# Minibinder variants against BH2997

An aspartate sits in a helix of the BH2997 protein from *Halalkalibacterium halodurans*, placing a negative charge among the aromatic and aliphatic side chains of the target site. A 92-residue minibinder covers this surface with its first and third helices. All structures and binding effects described here are computed predictions, with no experimental measurement behind them.

Target sequence: MDVSFVRDYINLVDHLSDALLLVDKTYEFIGMSAEEWGRLSSQEKRGYLQTMADDVIYALGAMQKVRVGESIISYEHQAQAIIVNSANDVAHVIRLK

Starting binder: SEEEKQELKNQILIEVTKLTLKARKLLNQGVPPEKAEEIVLKEFEEFIKKKKEEHEFDEEILEFVELYRERLLKKVAEEIIVYLAKKAAEEQ

Co-folded model of the target and the binder:
């Protein structure tokens, strides 16, 4: 097992977490209200977003699309990238390499 | 319908994420690891029972539920390991 592979996964989770931060209503993915989310510190939000990101990446192995808040997240095999498509037409591309 | 199955799978995924975070919260509140695991697994089974009342579960959905029951247990075990490591570091 290669430590660099683990680092690559952690970076993927971090990049997806950053993209999810920009998505409206991601807190609904964990059953949280807008008010509850708004009271969280930046570090608390980051922890929740990283948990969401880890679970989304896992789910993309068993589902073609995952809905998180106002976005649909998918894996594009040709690009080897996770695509975050939001309702406001902003797409984020997170490359796995 | 395939859309109904996709939405049901998404709801199961959300529940597993919520319960993982609940386990983390319970551990941080001092609930023993075995009890925290028992609590969230019981809540998962209650969630699934309720969804069976609302939807028809075919073989595909049943396999997905089994996959995500195992995922929940794995995620909770990871939360327990992290919690114990943090506790050990605080005691040095």
């Amino acid at each position: 097992m290669d430590v660099s592979f683990v680092r690559d996964y952690i970076n993927l989770v971090d990049h997806l977490s950053d993209a999810l931060l920009l998505v409206d209503k991601t807190y609904e993915f964990i059953g949280m209200s807008a008010e509850e989310w708004g009271r969280l510190s930046s570090q608390e939000k980051r922890g929740y977003l990283q948990t969401m990101a880890d679970d989304v990446i896992y789910a993309l192995g068993a589902m073609q699309k995952v809905r998180v808040g106002e976005s649909i997240i998918s894996y594009e095999h040709q690009a080897q990238a996770i695509i975050v498509n939001s309702a406001n037409d902003v797409a984020h591309v997170i490359r796995l390499k | 319908s395939e859309e109904e199955k996709q939405e049901l799978k998404n709801q199961i995924l959300i529940e597993v994420t919520k319960l993982t975070l609940k386990a983390r919260k319970l551990l941080n509140q001092g609930v023993p690891p075995e009890k925290a695991e028992e609590i969230v697994l019981k809540e998962f089974e209650e969630f699934i029972k309720k969804k069976k009342e609302e939807h028809e579960f075919d073989e595909e959905i049943l396999e997905f539920v089994e996959l995500y029951r195992e995922r929940l247990l794995k995620k909770v075990a990871e939360e327990i390991i992290v919690y114990l490591a943090k506790k050990a570091a605080e005691e040095q």

The aspartate is target D55. In the starting model it accepts a hydrogen bond from binder T17 on helix 1 and forms a salt bridge with binder R71 on helix 3. Below, target residues are labelled as such, and all others belong to the binder. Each design is made from the incumbent, the best variant so far, and compared with it.

## Along helix 1

The first design carries T20I, at a threonine with no consistent target contact. The calculation strongly favors it, and it becomes the incumbent. I20 only grazes target T51 and D55, but T17 now rests against target M52, and R71 against target D55. Isoleucine is more hydrophobic and better suited to a helix than threonine, so it may help by settling its surroundings.

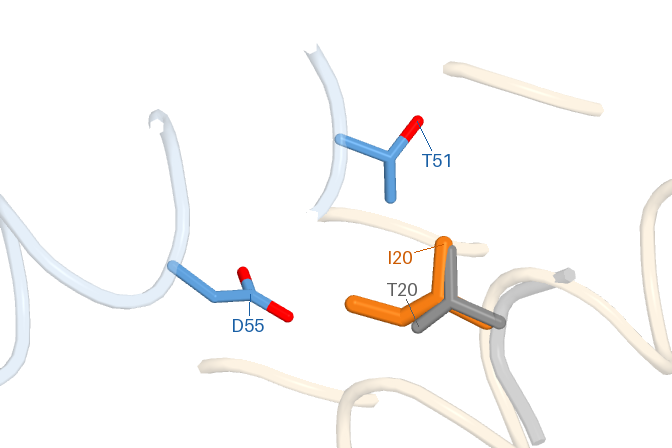
T20I beside target T51 and D55, with the old side chain in gray, the new one in orange and target residues in blue. Throughout, dashed lines are the polar contacts of just the one model drawn; a bond that most other predictions lack is treated as absent in the text.

N10E/K18Q/R24H spans much of helix 1. N10 touches target M63 and R67 and hydrogen-bonds to the latter's backbone, K18 lies against target I30, and R24 hydrogen-bonds to target T51. This design is heavily disfavored. The model cannot place the binder reliably, so there are no new contacts to interpret. All three mutations make the binder more negative, which may suit a site containing target D54 and D55 poorly.

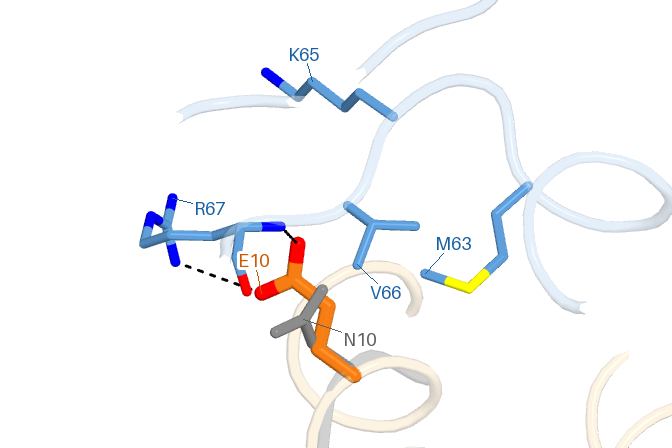
N10E with target M63, K65, V66 and R67.

## The target helix and its flanks

In R24K/L67F, the residues replaced are the arginine bonded to target T51 and a helix 3 leucine lying on target Y58. The modelled interaction gets weaker. F67 keeps target Y58 and reaches target A62, but K24 finds no lasting partner and T17 leaves target M52. The shorter reach of lysine could be responsible, though the two mutations are not separated.

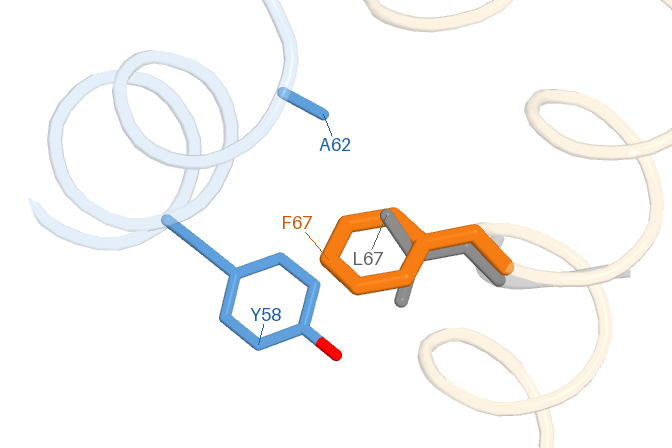
L67F with target Y58 and A62.

L21W enlarges a leucine that sits among target I30, Y48 and T51. The calculation disfavors it by a wide margin. W21 trades target T51 for target M32, and K25 gains a salt bridge to target E36. Meanwhile T17 hydrogen-bonds to the backbone of target F29 in place of target D55 and loses target M52, while L13 loses target D55. The bulky indole probably shifts helix 1 out of its fit.

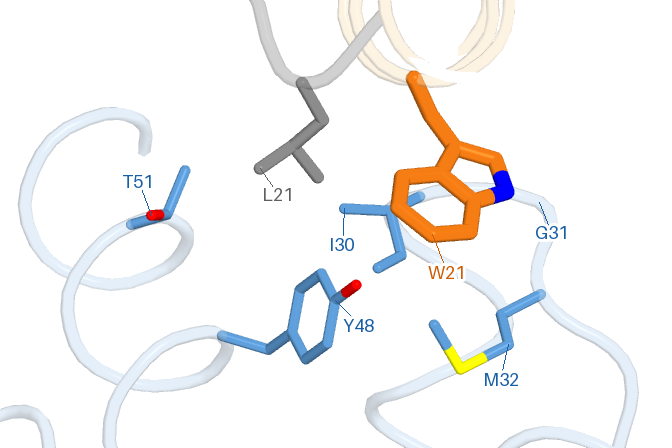
L21W among target I30, G31, M32, Y48 and T51.

L21F/R71Y changes the same leucine along with R71, which forms salt bridges to target D54 and D55, bonds to the former's backbone and lies against target D55 and Y58. The modelled interaction becomes much weaker. F21 retains the leucine's partners, although T17 loses target M52. Y71 hydrogen-bonds to target D55 but cannot form salt bridges. Lost charge and added bulk may both contribute.

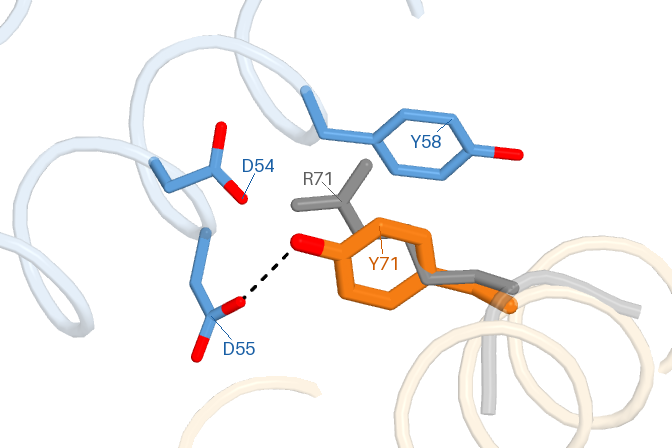
R71Y with target D54, D55 and Y58.

R71H alters only that arginine, the partner of both target aspartates. It is disfavored by the calculation. H71 keeps target Y58 and hydrogen-bonds to target D55, while K9 and Y68 gain bonds to the target backbone. These apparently do not make up for the salt bridges: a short, mostly neutral histidine is a poor match for adjacent carboxylates.

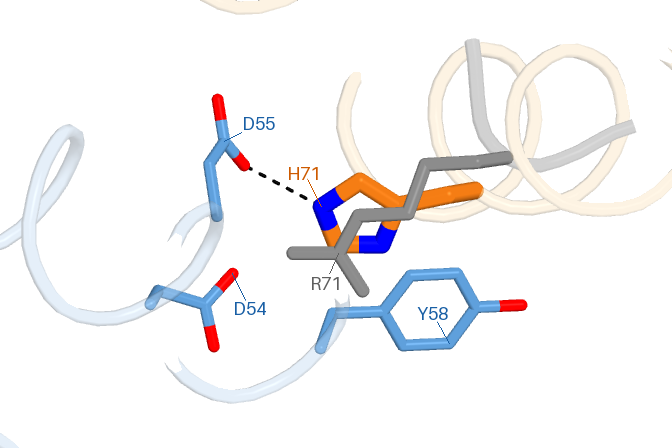
R71H with target D54, D55 and Y58.

## Helix 3 and target Y58 to M63

F64H/L73K replaces a phenylalanine touching target A62 and M63 and a leucine with no persistent target contact. The modelled interaction gets much stronger, and both mutations join T20I in the incumbent. H64 retains only target M63, and K73 makes no stable contact either. The contacts do not explain the gain, and neither mutation can be credited alone.

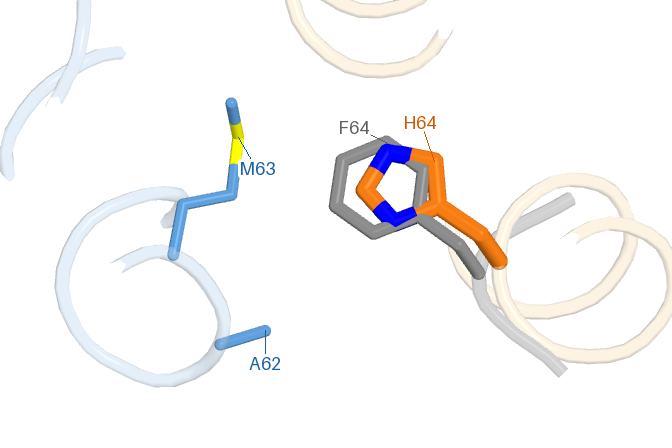
F64H with target A62 and M63.

Y68H puts a smaller ring where tyrosine covers target Y58 and A59. The calculation disfavors the change. H68 touches only target Y58, and R71 no longer packs against target D55, though their salt bridge remains. Histidine may be too polar for this largely nonpolar patch.

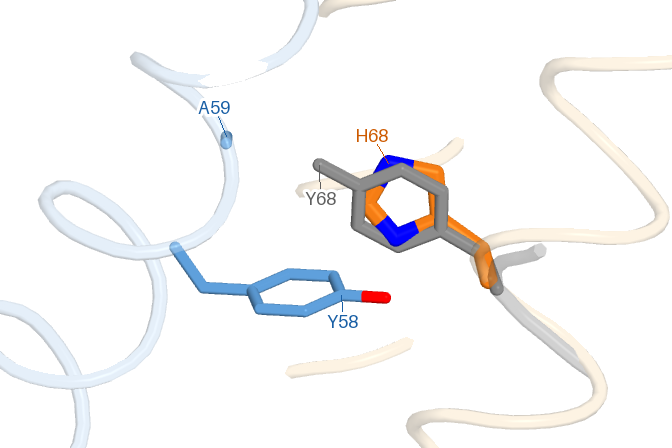
Y68H with target Y58 and A59.

K18N/Y68K exchanges that same tyrosine and the lysine resting on target I30. Here the modelled interaction is far weaker. N18 keeps its neighbor and adds a hydrogen bond to the backbone of target G31. K68, however, only brushes target Y58 and A59, and packing is lost between L67 and target Y58 and between R71 and target D55. A charge on the nonpolar patch is a plausible cause, with the share of K18N unknown.

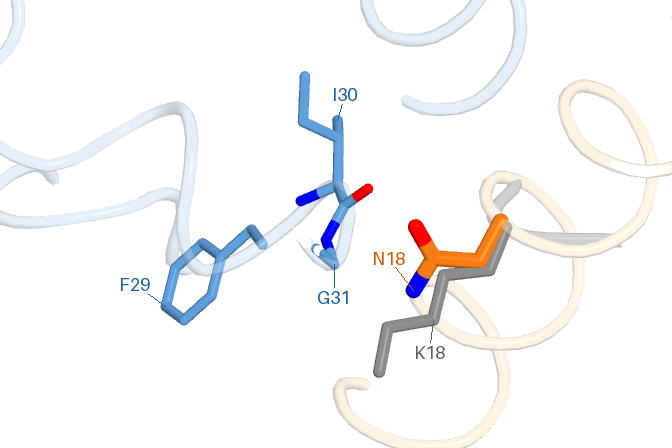
K18N with target F29, I30 and G31.

I14S/H64F/Y68M involves both helices: I14 contacts target F29, H64 target M63, and Y68 target Y58 and A59. The combination is favored, giving an incumbent that differs from the start by I14S/T20I/Y68M/L73K. S14 stays against target F29 and hydrogen-bonds to its backbone, the restored F64 regains target A62, and M68 lies on target Y58. Q6 and K9 also gain bonds to the backbone of target K65 and A62, respectively.

The added hydrogen bonds may underlie the gain, with methionine keeping position 68 nonpolar. R71 loses its packing on target D55 here too, so that loss alone need not sink a design.

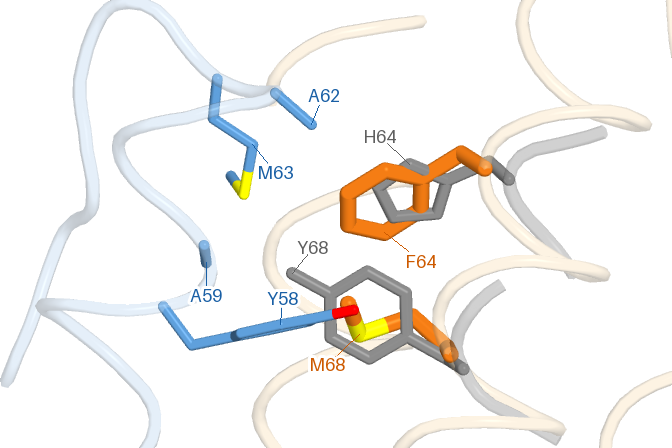
H64F and Y68M with target Y58, A59, A62 and M63.

## Between target F29, Y48 and D55

T17H/L67F/R71L reaches the center of the site. T17 fits against target F29, T51 and M52 while bonding to target D55, L67 touches target Y58, and R71 pairs with both aspartates. The calculation strongly disfavors this design. H17 and F67 keep their predecessors' partners and add others, but L71 holds only target Y58. Although K75 gains a salt bridge to target D55, E78 now lies near the like charge of target D54. L13 and L21 also lose contacts. Poorer charge pairing and crowding at position 17 are both likely costs.

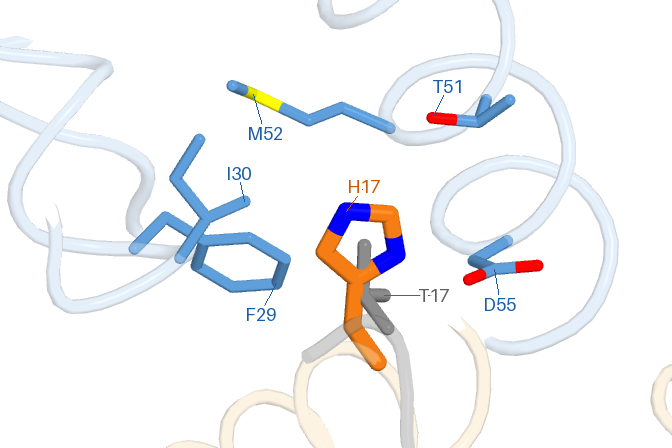
T17H with target F29, I30, T51, M52 and D55.

T17I/L21Q swaps the polarity of two positions, the threonine bonded to target D55 and the leucine among target I30, Y48 and T51. The modelled interaction weakens sharply. I17 touches target D55 but has no hydroxyl to offer it, Q21 keeps only target Y48, and R24 loses its bond to target T51. Each new side chain seems mismatched, one nonpolar against a carboxylate and the other polar in a hydrophobic niche.

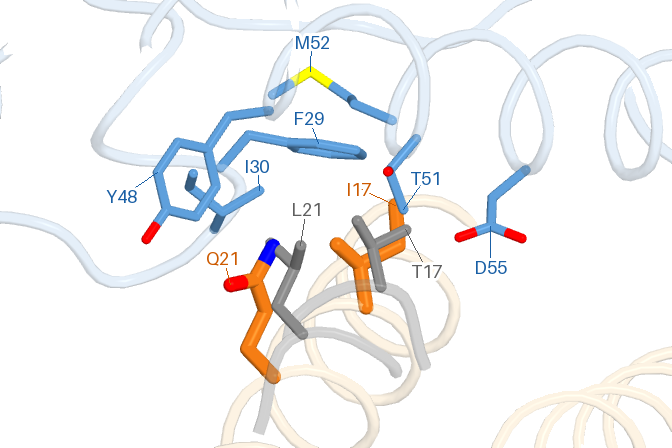
T17I and L21Q with target F29, I30, Y48, T51, M52 and D55.

Q6L/L21Y changes that leucine and a glutamine that touches target K65 and bonds to its backbone. The pair is strongly disfavored. L6 contacts target M63 and K65 without the hydrogen bond, and Y21 loses target T51. This is consistent with a poor fit for aromatic rings at position 21, though the missing bond may matter too.

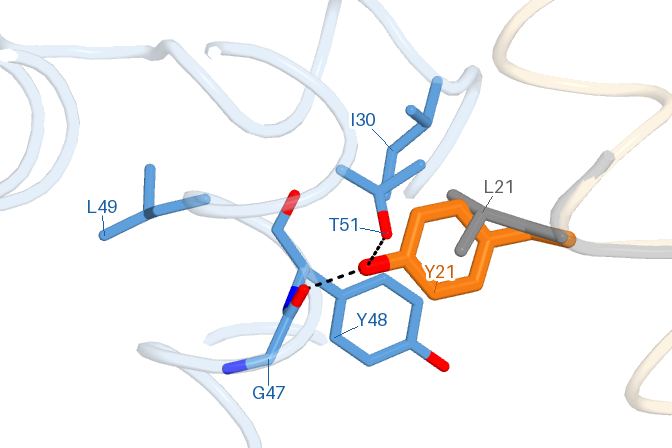
L21Y with target I30, G47, Y48, L49 and T51.

V16M/K74F alters a valine that just skims target D55 and a lysine with no regular target partner. The modelled interaction is essentially unchanged, and the incumbent stays. M16 makes fuller contact with target D55, while F74 remains unengaged. Nonpolar contact with a carboxylate presumably offers little.

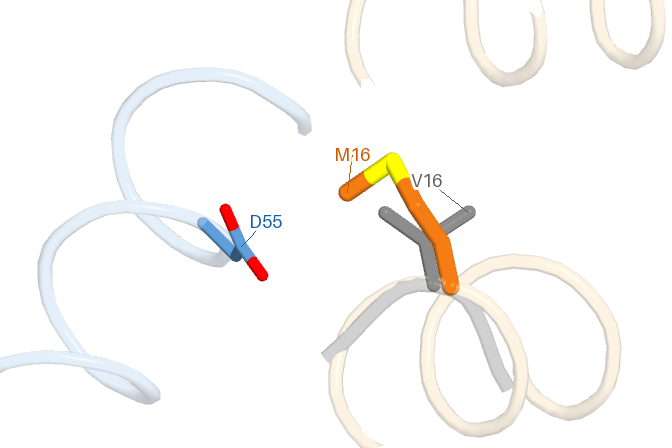
V16M beside target D55.

## Helix 1 and the target's loops and helices

In K9E/L13I/S14D, the original lysine bonds to the backbone of target A62 and touches target M63. The leucine nestles among target F29, D55, A59 and V66, and the serine bonds to the backbone of target F29. The calculation disfavors the design heavily. Both hydrogen bonds disappear, and I13 no longer reaches target V66. Carboxylates cannot donate hydrogen bonds to backbone carbonyls, which may explain part of the loss, alongside the added negative charge and altered branching at position 13.

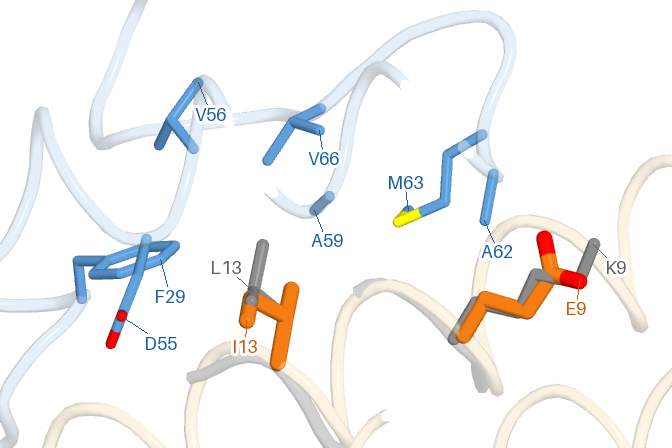
L13I and K9E with target F29, D55, V56, A59, A62, M63 and V66.

K9V/L21Y/L67S replaces the lysine bonded to target A62, the leucine beside target I30, Y48 and T51, and the leucine on target Y58. A much weaker modelled interaction results. V9 keeps only target M63. Y21 leaves target I30 and hydrogen-bonds to the backbone of target G47 and Y48, while S67 bonds to target Y58. The new polar contacts apparently fail to repay the lost hydrophobic packing and lysine bond.

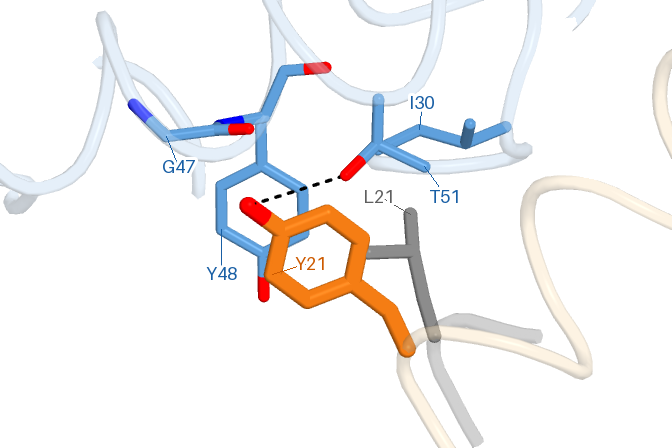
L21Y with target I30, G47, Y48 and T51.

K18R substitutes one basic residue for another against target I30. The calculation has no clear preference, so the incumbent keeps lysine. R18 makes the same contact, suggesting that either long side chain can serve here.

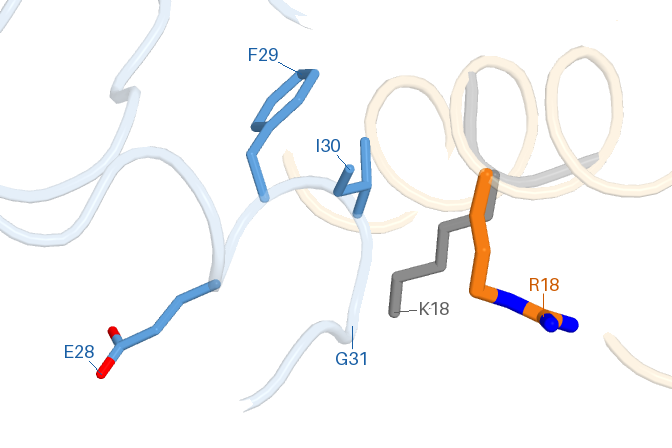
K18R with target E28, F29, I30 and G31.

T17W/M68L changes the threonine bonded to target D55 and the methionine on target Y58. The modelled interaction gets far weaker. L68 preserves the methionine's contact. W17 spreads over target F29, I30, T51, M52 and D55 without the hydrogen bond, while L13 loses target D55 and L21 loses target T51. The same two neighboring contacts vanish in the design containing T17H, which suggests that a ring here props helix 1 away from the target.

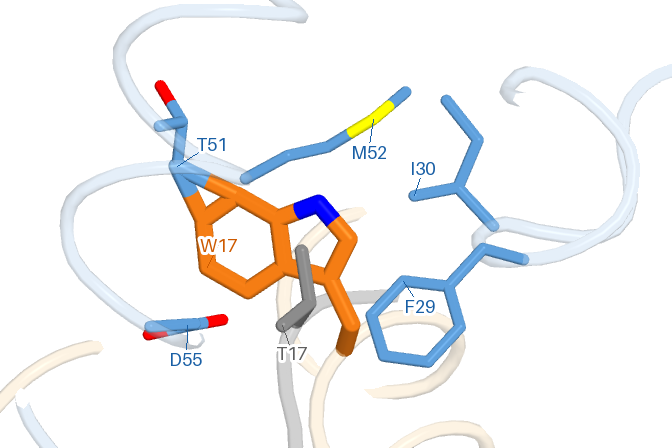
T17W with target F29, I30, T51, M52 and D55.

## The whole interface

The best design is the incumbent carrying I14S/T20I/Y68M/L73K. The calculation strongly favors it over the start, and its interface is predicted with confidence.

Final binder: SEEEKQELKNQILSEVTKLILKARKLLNQGVPPEKAEEIVLKEFEEFIKKKKEEHEFDEEILEFVELMRERLKKKVAEEIIVYLAKKAAEEQ

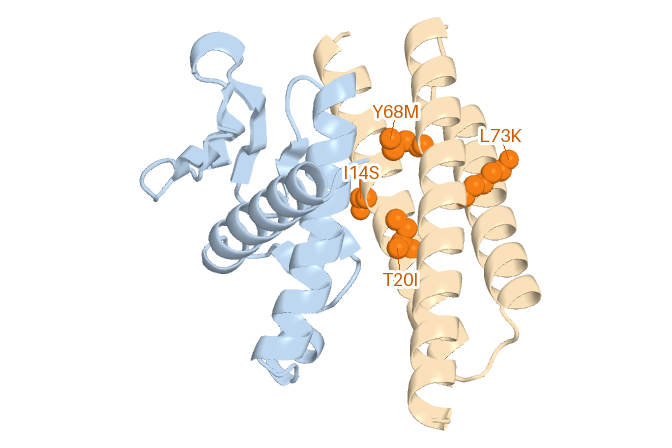
The final complex, with the target in pale blue, the binder in pale orange and side chains that differ from the start as orange spheres.

The predictions favor a binder that meets the acidic center with a small hydrogen-bond donor, T17, and a long cation, R71, supported by K75 at target D54. Around that center they favor nonpolar side chains of fitting size: leucine at 13 and 21, isoleucine at 20, and L67 and M68 over target Y58. Single mutations support I20, L21 and R71 and argue against histidine at 68. The other preferences are inferred from combined mutations and modelled contacts.

Toward the edges, the favored design uses Q6, K9, N10 and S14 to hydrogen-bond to the target backbone, R24 to reach target T51, and E7 to pair with target R67. Arginine at 18 and the V16M/K74F pair are tolerated without predicted benefit. The calculations disfavor designs with rings or isoleucine at 17, aromatic or polar residues at 21, histidine or lysine at 68, no positive charge at 71, or acids in place of the backbone-binding residues of helix 1. Extra contacts are not predicted to help when they come at the expense of this central fit and charge pairing.